Designing a minibinder against a SnoaL-like domain protein from Pseudomonadota

Target sequence: MKTLLVGALALFVTTLASCTPPSETSGDTIIAARNAAFAQAFAAGDGTAVAAMYADGAIVMPDGASPVQGREAIMQFWQGFIDSGAARLELMTDETISAGSTTISERGRFRIFDAAGASIAEGKYVVVWTLEGGEWMLRWDIWNANAGPAPAG

Starting binder: REVLERAIDNFRERRGRDLEVVDIRRLTDDDDERYAEYLVTLRRGDDRYRFHFFQQESFGYLTPWKD

Folding the sequences together gives this model.
């Protein structure tokens, strides 16, 4: 009778297939690109292009004024804002907080300049970005000016 | 009122210098110009356009008047 001696060669295949961490664009990078697009549309004087960055059903909440709801009203708000003398917008993101994969809250500061390059406003904001149809869109947008009136110039 | 007049000048420069001021009516009761509101009526030819002016500190802006 043959005794079968089976030498077990334990082949440990430790394939960590797909162990590459998911490639994720950070909230800061996403928001920097979107804010650049916003500032470019604003500098072009194009209220329609600015409003196109807002989600359907978005709400803009200006300092001291009633909320502005919906893309048509948001377009008219921004176009009137631009046509009244706001020529350039600087946005400075201070913090982003992601909520799952489809929502980013952003806190930042803004400065607004006229066509001559004079500073005409500054303040701070909180906005909520939502991922809609593969694009990051502004859903809620609230800001207010920093304290005190500017000295007479 | 200086901020309002500057905003109107910018509006005319961007939307056409044939826009003329027809009427300016203050909507707010107090003396605080930092948040003053006005109804501004502009005209182009026979057409009239009404705007709400809201001043935010040292800047103000015009938006279409809603009924």
């Amino acid at each position: 009778m043959k005794t079968l001696l089976v030498g077990a060669l334990a082949l440990f295949v430790t394939t960590l297939a797909s162990c590459t961490p998911p490639s994720e664009t950070s909230g800061d990078t996403i928001i920097a690109a979107r804010n650049a697009a916003f500032a470019q549309a604003f500098a072009a004087g194009d209220g329609t292009a600015v409003a196109a960055m807002y989600a359907d059903g978005a709400i803009v909440m200006p300092d001291g004024a009633s909320p502005v709801q919906g893309r048509e009203a948001i377009m008219q708000f921004w176009q009137g804002f631009i046509d009244s003398g706001a020529a350039r917008l600087e946005l400075m993101t201070d913090e982003t907080i992601s909520a799952g994969s489809t929502t980013i809250s952003e806190r930042g500061r803004f400065r607004i300049f006229d066509a001559a390059g004079a500073s005409i406003a500054e303040g701070k904001y909180v906005v909520v970005w939502t991922l809609e149809g593969g694009e990051w869109m502004l859903r809620w947008d609230i800001w207010n000016a920093n304290a005190g009136p500017a000295p007479a110039g | 009122r200086e901020v309002l007049e500057r905003a109107i000048d910018n509006f005319r420069e961007r939307r056409g210098r044939d826009l003329e001021v027809v009427d300016i009516r203050r909507l707010t009761d107090d003396d605080d110009e930092r948040y003053a509101e006005y109804l501004v009526t502009l005209r182009r030819g026979d057409d009239r356009y009404r705007f709400h002016f809201f001043q935010q500190e040292s800047f103000g802006y015009l938006t279409p008047w809603k009924d």

All structures and binding effects described here came from computation, not from experiment.

Step 1. The swaps Phe59Leu and Thr63Ile altered the binder's fourth strand, where Phe59 lay against target Phe81, Ser84, Gly85, Ala86 and Ile120, and Thr63 against target Phe77. The pair was predicted to be very damaging, so the starting design remained the template for further swaps. No reliable complex emerged; leucine may have been too small to cover this largely nonpolar patch.

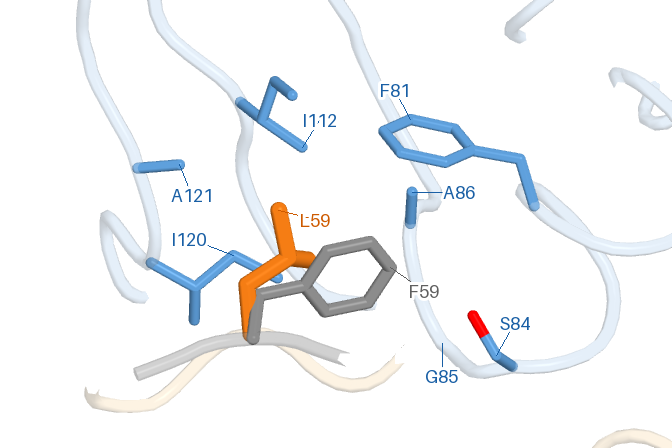
Phe59Leu near target Phe81, Ser84 and Ile120, with the old side chain gray, the new one orange and target residues blue. Dashes in these pictures mark polar contacts in a single prediction; the text follows the consensus of the predictions, so the two can differ.

Step 2. Arg14Gln and Tyr61Phe came next. In the binder's helix, Arg14 formed a salt bridge with target Asp83, touched Ile82 and hydrogen-bonded to the Gly45 backbone; Tyr61, in the fourth strand, met target Phe77 and Phe81. Binding was predicted to weaken sharply. Phe61 kept both aromatic partners, but neutral Gln14 merely touched Asp83, suggesting that arginine's charge and reach mattered.

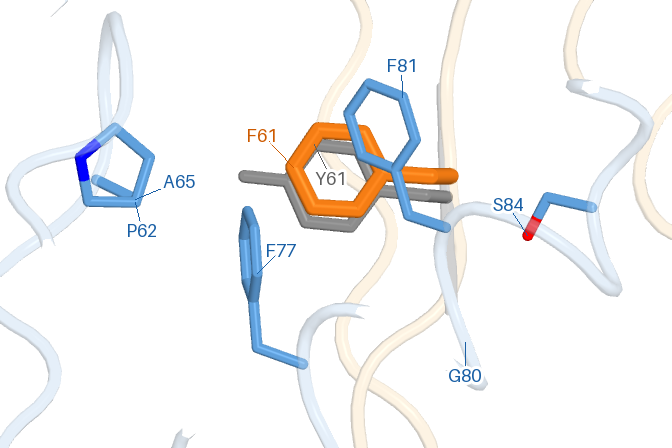
Tyr61Phe beside target Phe77 and Phe81.

Step 3. Phe11Tyr, Arg15Lys and Leu62Arg were combined. Helix residue Phe11 touched target Gly80 and Asp83, Arg15 paired with Asp83's charge, and the Leu62 backbone hydrogen-bonded to target Ser84. The variant was far less likely to bind, by the model. Its placement was uncertain, leaving no contacts to explain why.

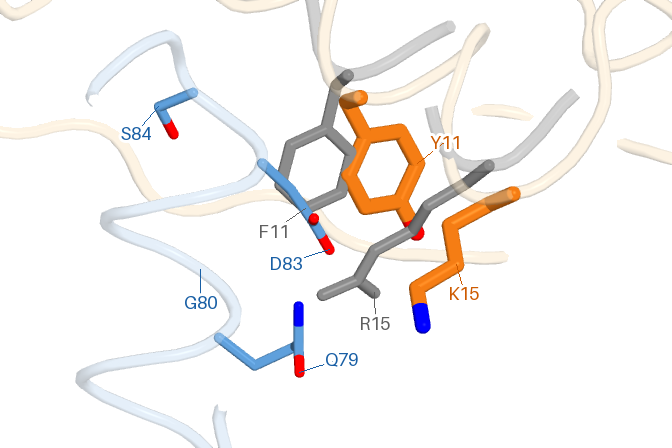
Phe11Tyr and Arg15Lys, overlaid on the earlier pose, near target Gly80 and Asp83.

Step 4. Phe11His, Arg14Lys and Arg15Lys replaced three helix residues surrounding target Asp83. Affinity was expected to fall steeply. Lys15 retained its salt bridge and His11 its backbone bond to Asp83, but His11 lost the ring's packing, and Lys14 lost both its salt bridge and the bond to target Gly45. Preserving positive charge was apparently not enough.

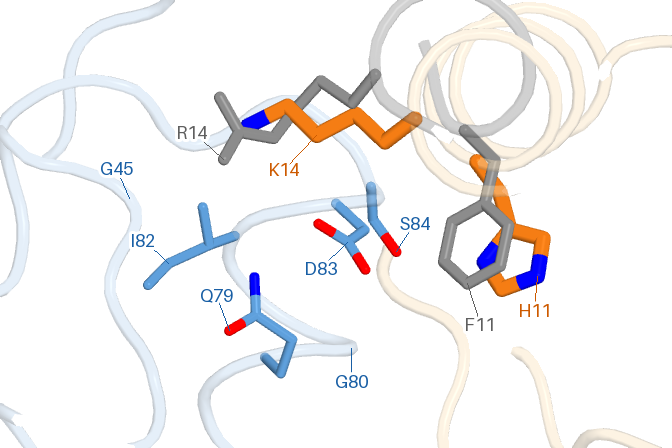
Arg14Lys and Phe11His near target Gly45, Gly80 and Asp83.

Step 5. Ile8Leu, in the helix, and Leu39Glu, in the second strand, changed residues with no lasting target contact. The pair was predicted to be advantageous and entered the template. Neither new residue engaged the target, and binder Thr63 loosened from target Phe77. The contacts did not explain the gain, which may have arisen within the binder's own fold.

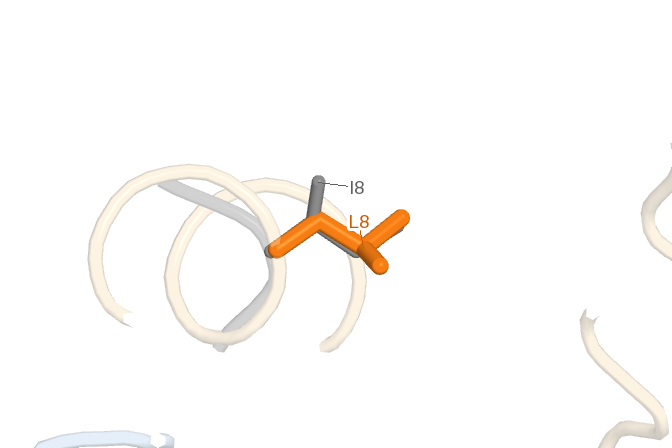
Ile8Leu, with no target residue close enough to be drawn.

Step 6. Arg14Ile, Glu57Lys and Leu62Ile replaced a salt-bridge partner of target Asp83, a loop residue touching target Ala147, and the strand residue bonded to target Ser84. The set was computed to be highly unfavorable. No trustworthy pose was found. Isoleucine could not supply Arg14's polar bonds, a plausible contributor.

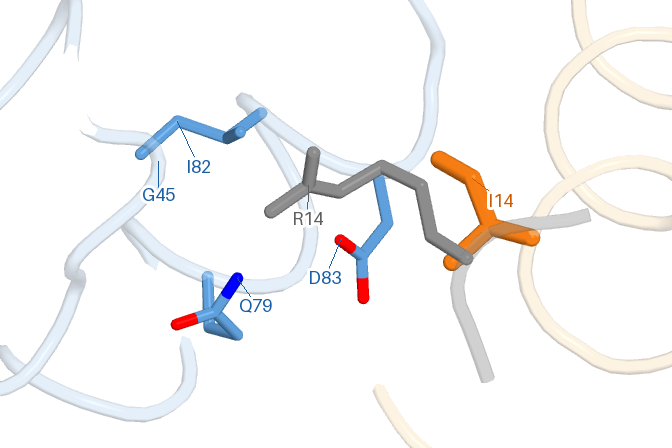
Arg14Ile near target Gly45, Ile82 and Asp83.

Step 7. Arg15Asn, Leu62Pro and Pro64Tyr affected binder residues that met target Asp83, Ser84 and Gln76, respectively. They were predicted to weaken binding greatly, and the model could not settle on a complex. Asparagine lacks the charge for a salt bridge, while proline has no backbone NH and may have distorted the strand.

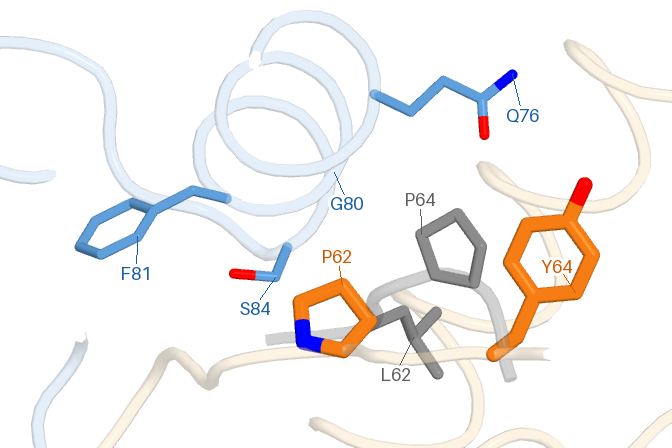
Leu62Pro and Pro64Tyr near target Gln76 and Ser84.

Step 8. Gln56Arg, Glu57Asn and Thr63Met were made together. Gln56, in the third strand, grazed target Asp63 and Ala145; Glu57 touched target Ala147; Thr63 only brushed target Phe77. The trio was expected to enhance affinity and was carried into the template. Arg56 formed a salt bridge with Asp63, Asn57 hydrogen-bonded to the backbone of target Asn146 and Gly148, and Met63 reached target Ala65 and Phe77. Each plausibly suited its surroundings (a cation beside an acid, an amide beside exposed backbone, a flexible hydrophobe beside a ring), but none was tested alone.

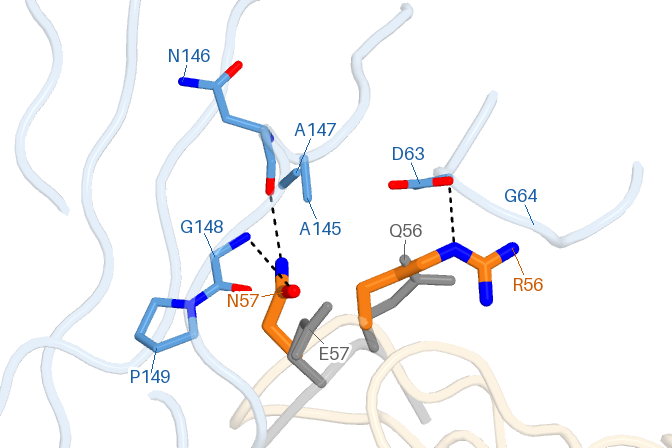
Glu57Asn and Gln56Arg near target Asp63, Asn146 and Gly148.

Step 9. Arg34Asn accompanied Leu62Asp. Loop residue Arg34 hydrogen-bonded to the target's Gly148 backbone and rested on Pro149 and Ala150, while Leu62 bonded to target Ser84. The result was predicted to be severely damaging, with no dependable binding geometry. Asparagine may have fallen short of the target's tail, and aspartate may have suited the strand poorly.

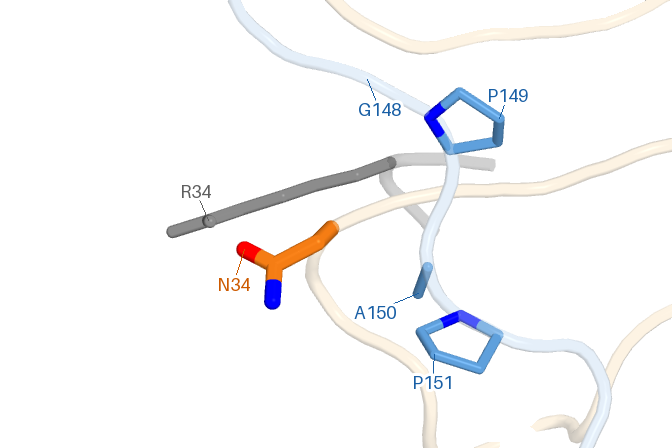
Arg34Asn near target Gly148, Pro149 and Ala150.

Step 10. Glu2His, Glu33Trp and Asn57Met all faced the target's tail. Glu2, in the helix, and Glu33, in a loop, skimmed target Gly153 and Pro151, respectively; Asn57 bonded to its backbone. By the model, this design was much less likely to bind. His2 made no stable contact, Trp33 leaned on Pro151, and Met57 touched target Ala147. Nonpolar contact seemingly failed to compensate for the two lost hydrogen bonds.

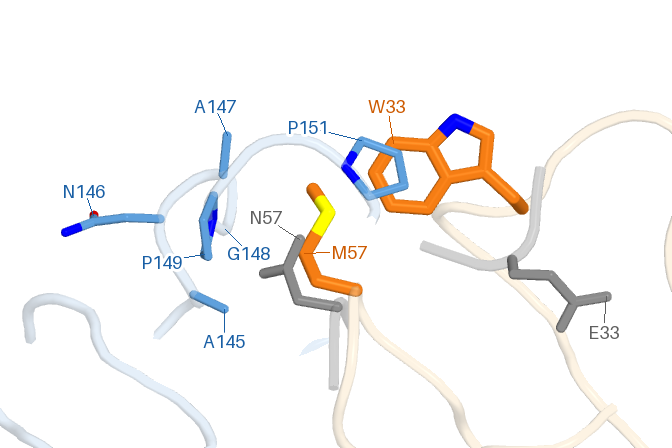
Asn57Met and Glu33Trp near target Ala147, Gly148 and Pro151.

Step 11. Arg34Asp, Arg56Asp and Leu62Phe changed the binder's partners for target Gly148, Asp63 and Ser84, respectively. A large reduction in affinity was expected. Phe62 preserved the backbone bond, but Asp34 hardly reached the tail and binder Asn57 lost its bonds there. Asp56 sat close to target Asp63, probably turning attraction into repulsion.

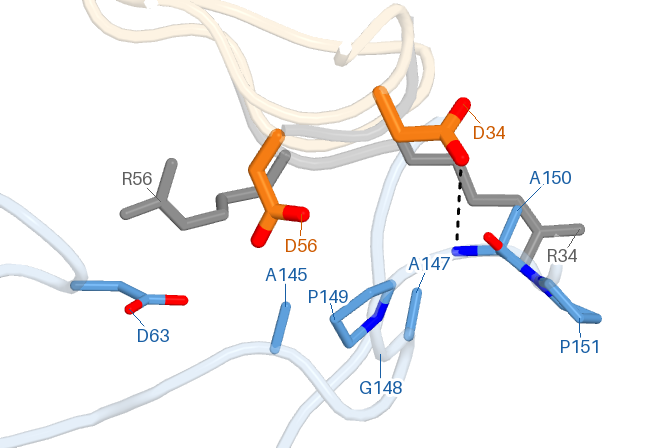
Arg56Asp and Arg34Asp near target Asp63, Pro149 and Ala150.

Step 12. Gly60Thr and Tyr61Gln altered neighbors in the fourth strand. Gly60 scarcely met target Ser84; Tyr61 contacted target Phe77 and Phe81 and now also bonded to the Asp63 backbone. The pair was computed to be strongly unfavorable. Thr60 hydrogen-bonded to Ser84 and Gln61 to the Phe77 backbone, but the binder shifted, and its Phe11 lost a backbone bond to target Asp83. The new bonds may have come at the cost of the overall fit.

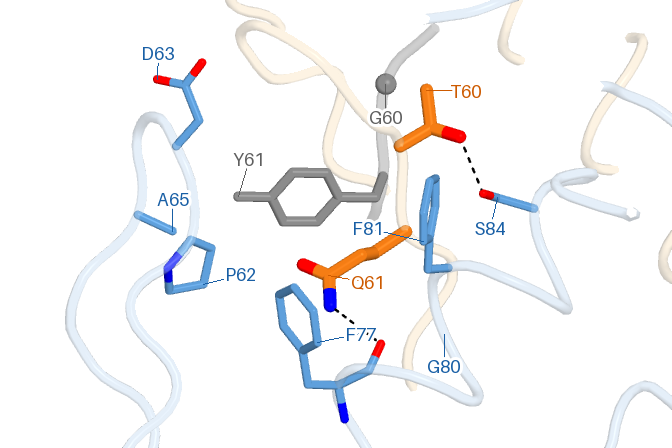
Tyr61Gln and Gly60Thr near target Phe77, Phe81 and Ser84.

Step 13. Tyr35Leu, Phe59Ile and Leu62Ile were three strand swaps. Tyr35 had no persistent contact, Phe59 covered the patch from target Phe81 to Ile120, and Leu62 bonded to target Ser84. Binding was predicted to weaken considerably. Leu35 stayed clear of the target, Ile59 touched only target Phe81 and Ala121, and Ile62 met Ser84 without the bond. A branched chain seemed a poor substitute for the broad ring at 59.

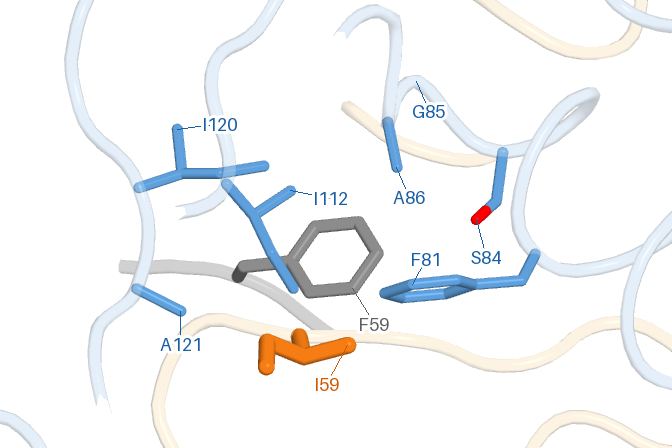
Phe59Ile near target Phe81, Ile120 and Ala121.

Step 14. Ala7Ile and Glu33Met replaced a helix residue resting on target Ser84 and a loop residue grazing target Pro151. The model made the variant far less likely to bind. Ile7 still met Ser84, Met33 held no contact, and binder Met63 left target Ala65. These modest differences did not account for so large a loss.

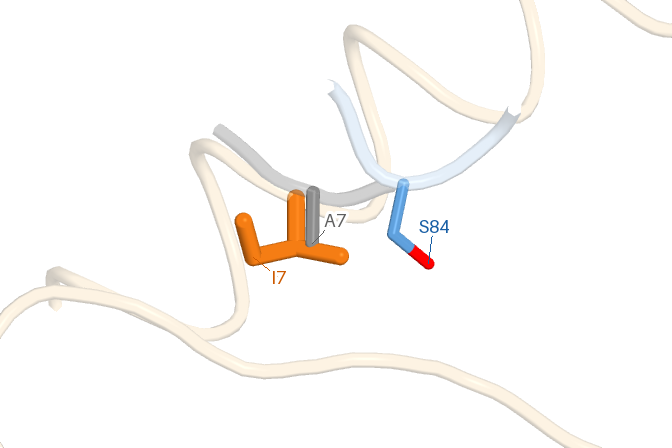
Ala7Ile beside target Ser84.

Step 15. Asn10Tyr and Phe54Leu were joined by Leu62Asn. Helix residue Asn10 lay on target Ser84 and Gly85, third-strand Phe54 on target Gly64 and Ala65, and Leu62 bonded to Ser84. The combination was predicted to be heavily damaging and gave no credible arrangement. Tyrosine may have crowded the helix contact, or leucine may have covered less of the target loop.

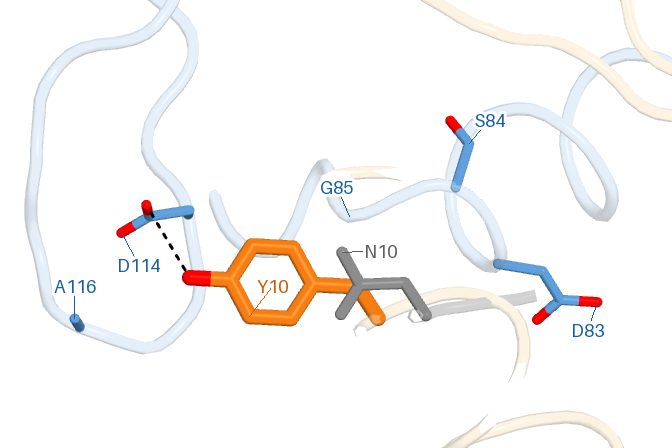
Asn10Tyr near target Asp83, Ser84 and Gly85.

Step 16. Arg15Thr and Phe59Glu replaced a charged partner of target Asp83 and the ring lying on target Phe81 and Ile120. The swaps were expected to reduce affinity drastically, and the docking remained unresolved. Threonine could not form the salt bridge, and burying glutamate against nonpolar residues would probably be costly.

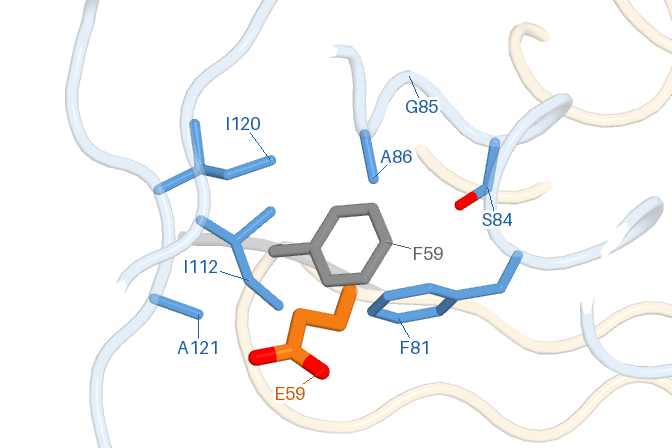
Phe59Glu near target Phe81, Ala86 and Ile120.

Step 17. Asn10Ser and Phe11Asn changed adjacent helix residues, the first touching target Ser84 and Gly85, the second target Asp83. They were computed to be very unfavorable. Yet Ser10 added hydrogen bonds to the backbone of Asp83 and Gly85, and Asn11 added one to Asp83. The contacts offered no explanation; losing the ring may have destabilized the binder.

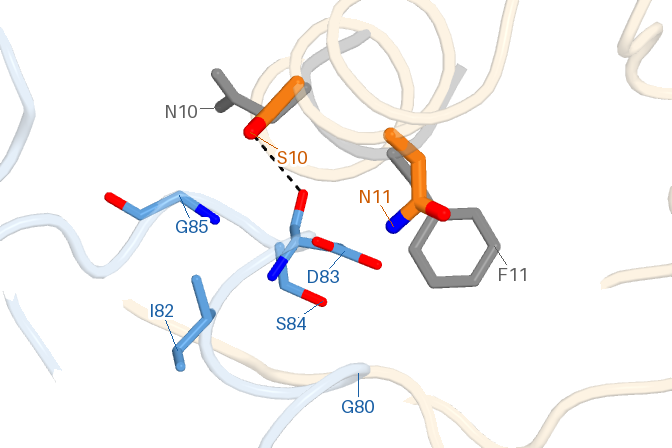
Asn10Ser and Phe11Asn near target Asp83, Ser84 and Gly85.

Step 18. Ser58Met, Gly60Ser and Lys66Trp involved peripheral contacts: loop residue Ser58 brushed target Ile120, Pro149 and Pro151, Gly60 target Ser84, and Lys66, near the binder's end, target Pro67. Much weaker binding was predicted. Met58 met target Ala145, Ser60 grazed target Phe81, and Trp66 found no partner. Binder Arg56 moved toward target Gly64 and lost its packing on Asp63, hinting that added bulk disturbed the neighborhood.

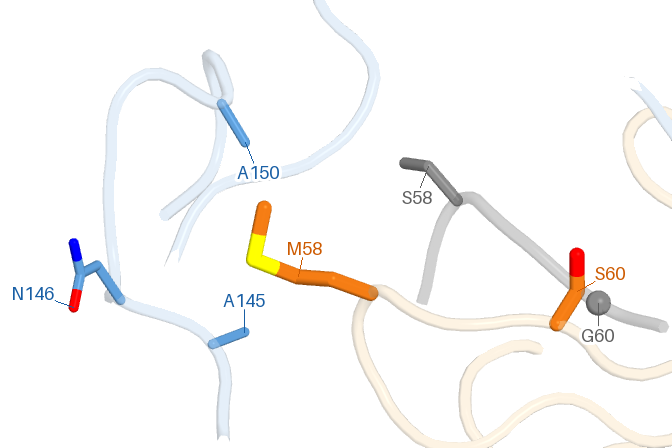
Ser58Met and Gly60Ser, with the old binder overlaid on the new pose, near target Ala145, Asn146 and Ala150.

Step 19. Arg56Trp, Asn57Thr and Leu62Gly replaced the residues bonded to target Asp63, the target's tail and target Ser84, respectively. The set was predicted to be deeply damaging. Trp56 hydrogen-bonded to Asp63 and touched many target residues, including Phe81, Phe110 and Trp143; Thr57 bonded to the target's Ile120 backbone instead of the tail; Gly62 kept its bond. The extra packing apparently could not offset the lost salt bridge and tail bonds, or glycine's added flexibility.

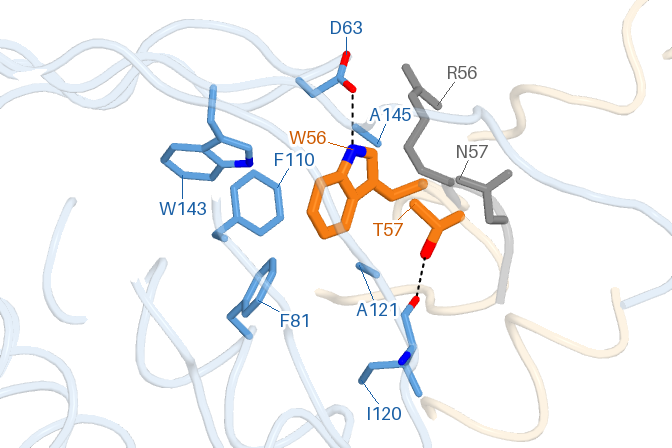
Arg56Trp and Asn57Thr near target Asp63, Phe81, Ile120 and Trp143.

The best design was the template from step 8, carrying Ile8Leu, Leu39Glu, Gln56Arg, Glu57Asn and Thr63Met. It had a confidently modelled interface and was far more likely to bind than the starting design, by the model.

Final binder: REVLERALDNFRERRGRDLEVVDIRRLTDDDDERYAEYEVTLRRGDDRYRFHFFQRNSFGYLMPWKD

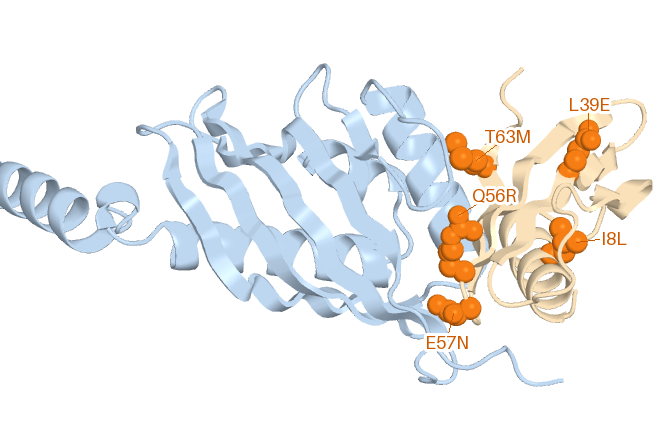
The whole final complex, with the target pale blue, the binder pale orange and side chains that differ from the start as orange spheres.

Because swaps always came in groups, the preferences of single positions remained inferences. The predictions favored arginines at binder positions 14 and 15 for target Asp83, and at 56 for target Asp63. They favored aromatic residues at binder positions 11, 54, 59 and 61, with Phe59 covering target Phe81 and Ile120, and Tyr61 meeting target Phe77 and Phe81, supported by flexible, nonpolar Met63. The target's tail was best served by hydrogen-bond donors, binder Arg34 and Asn57. Around target Ser84, the preferred binder kept small residues at 7 and 60, asparagine at 10 and leucine at 62, whose backbone supplied a hydrogen bond.

The predictions argued against placing an acid beside target Asp63 or on the Phe81 patch, shortening the arginines, trading interface rings for smaller side chains, and accepting extra contacts at the expense of established ones.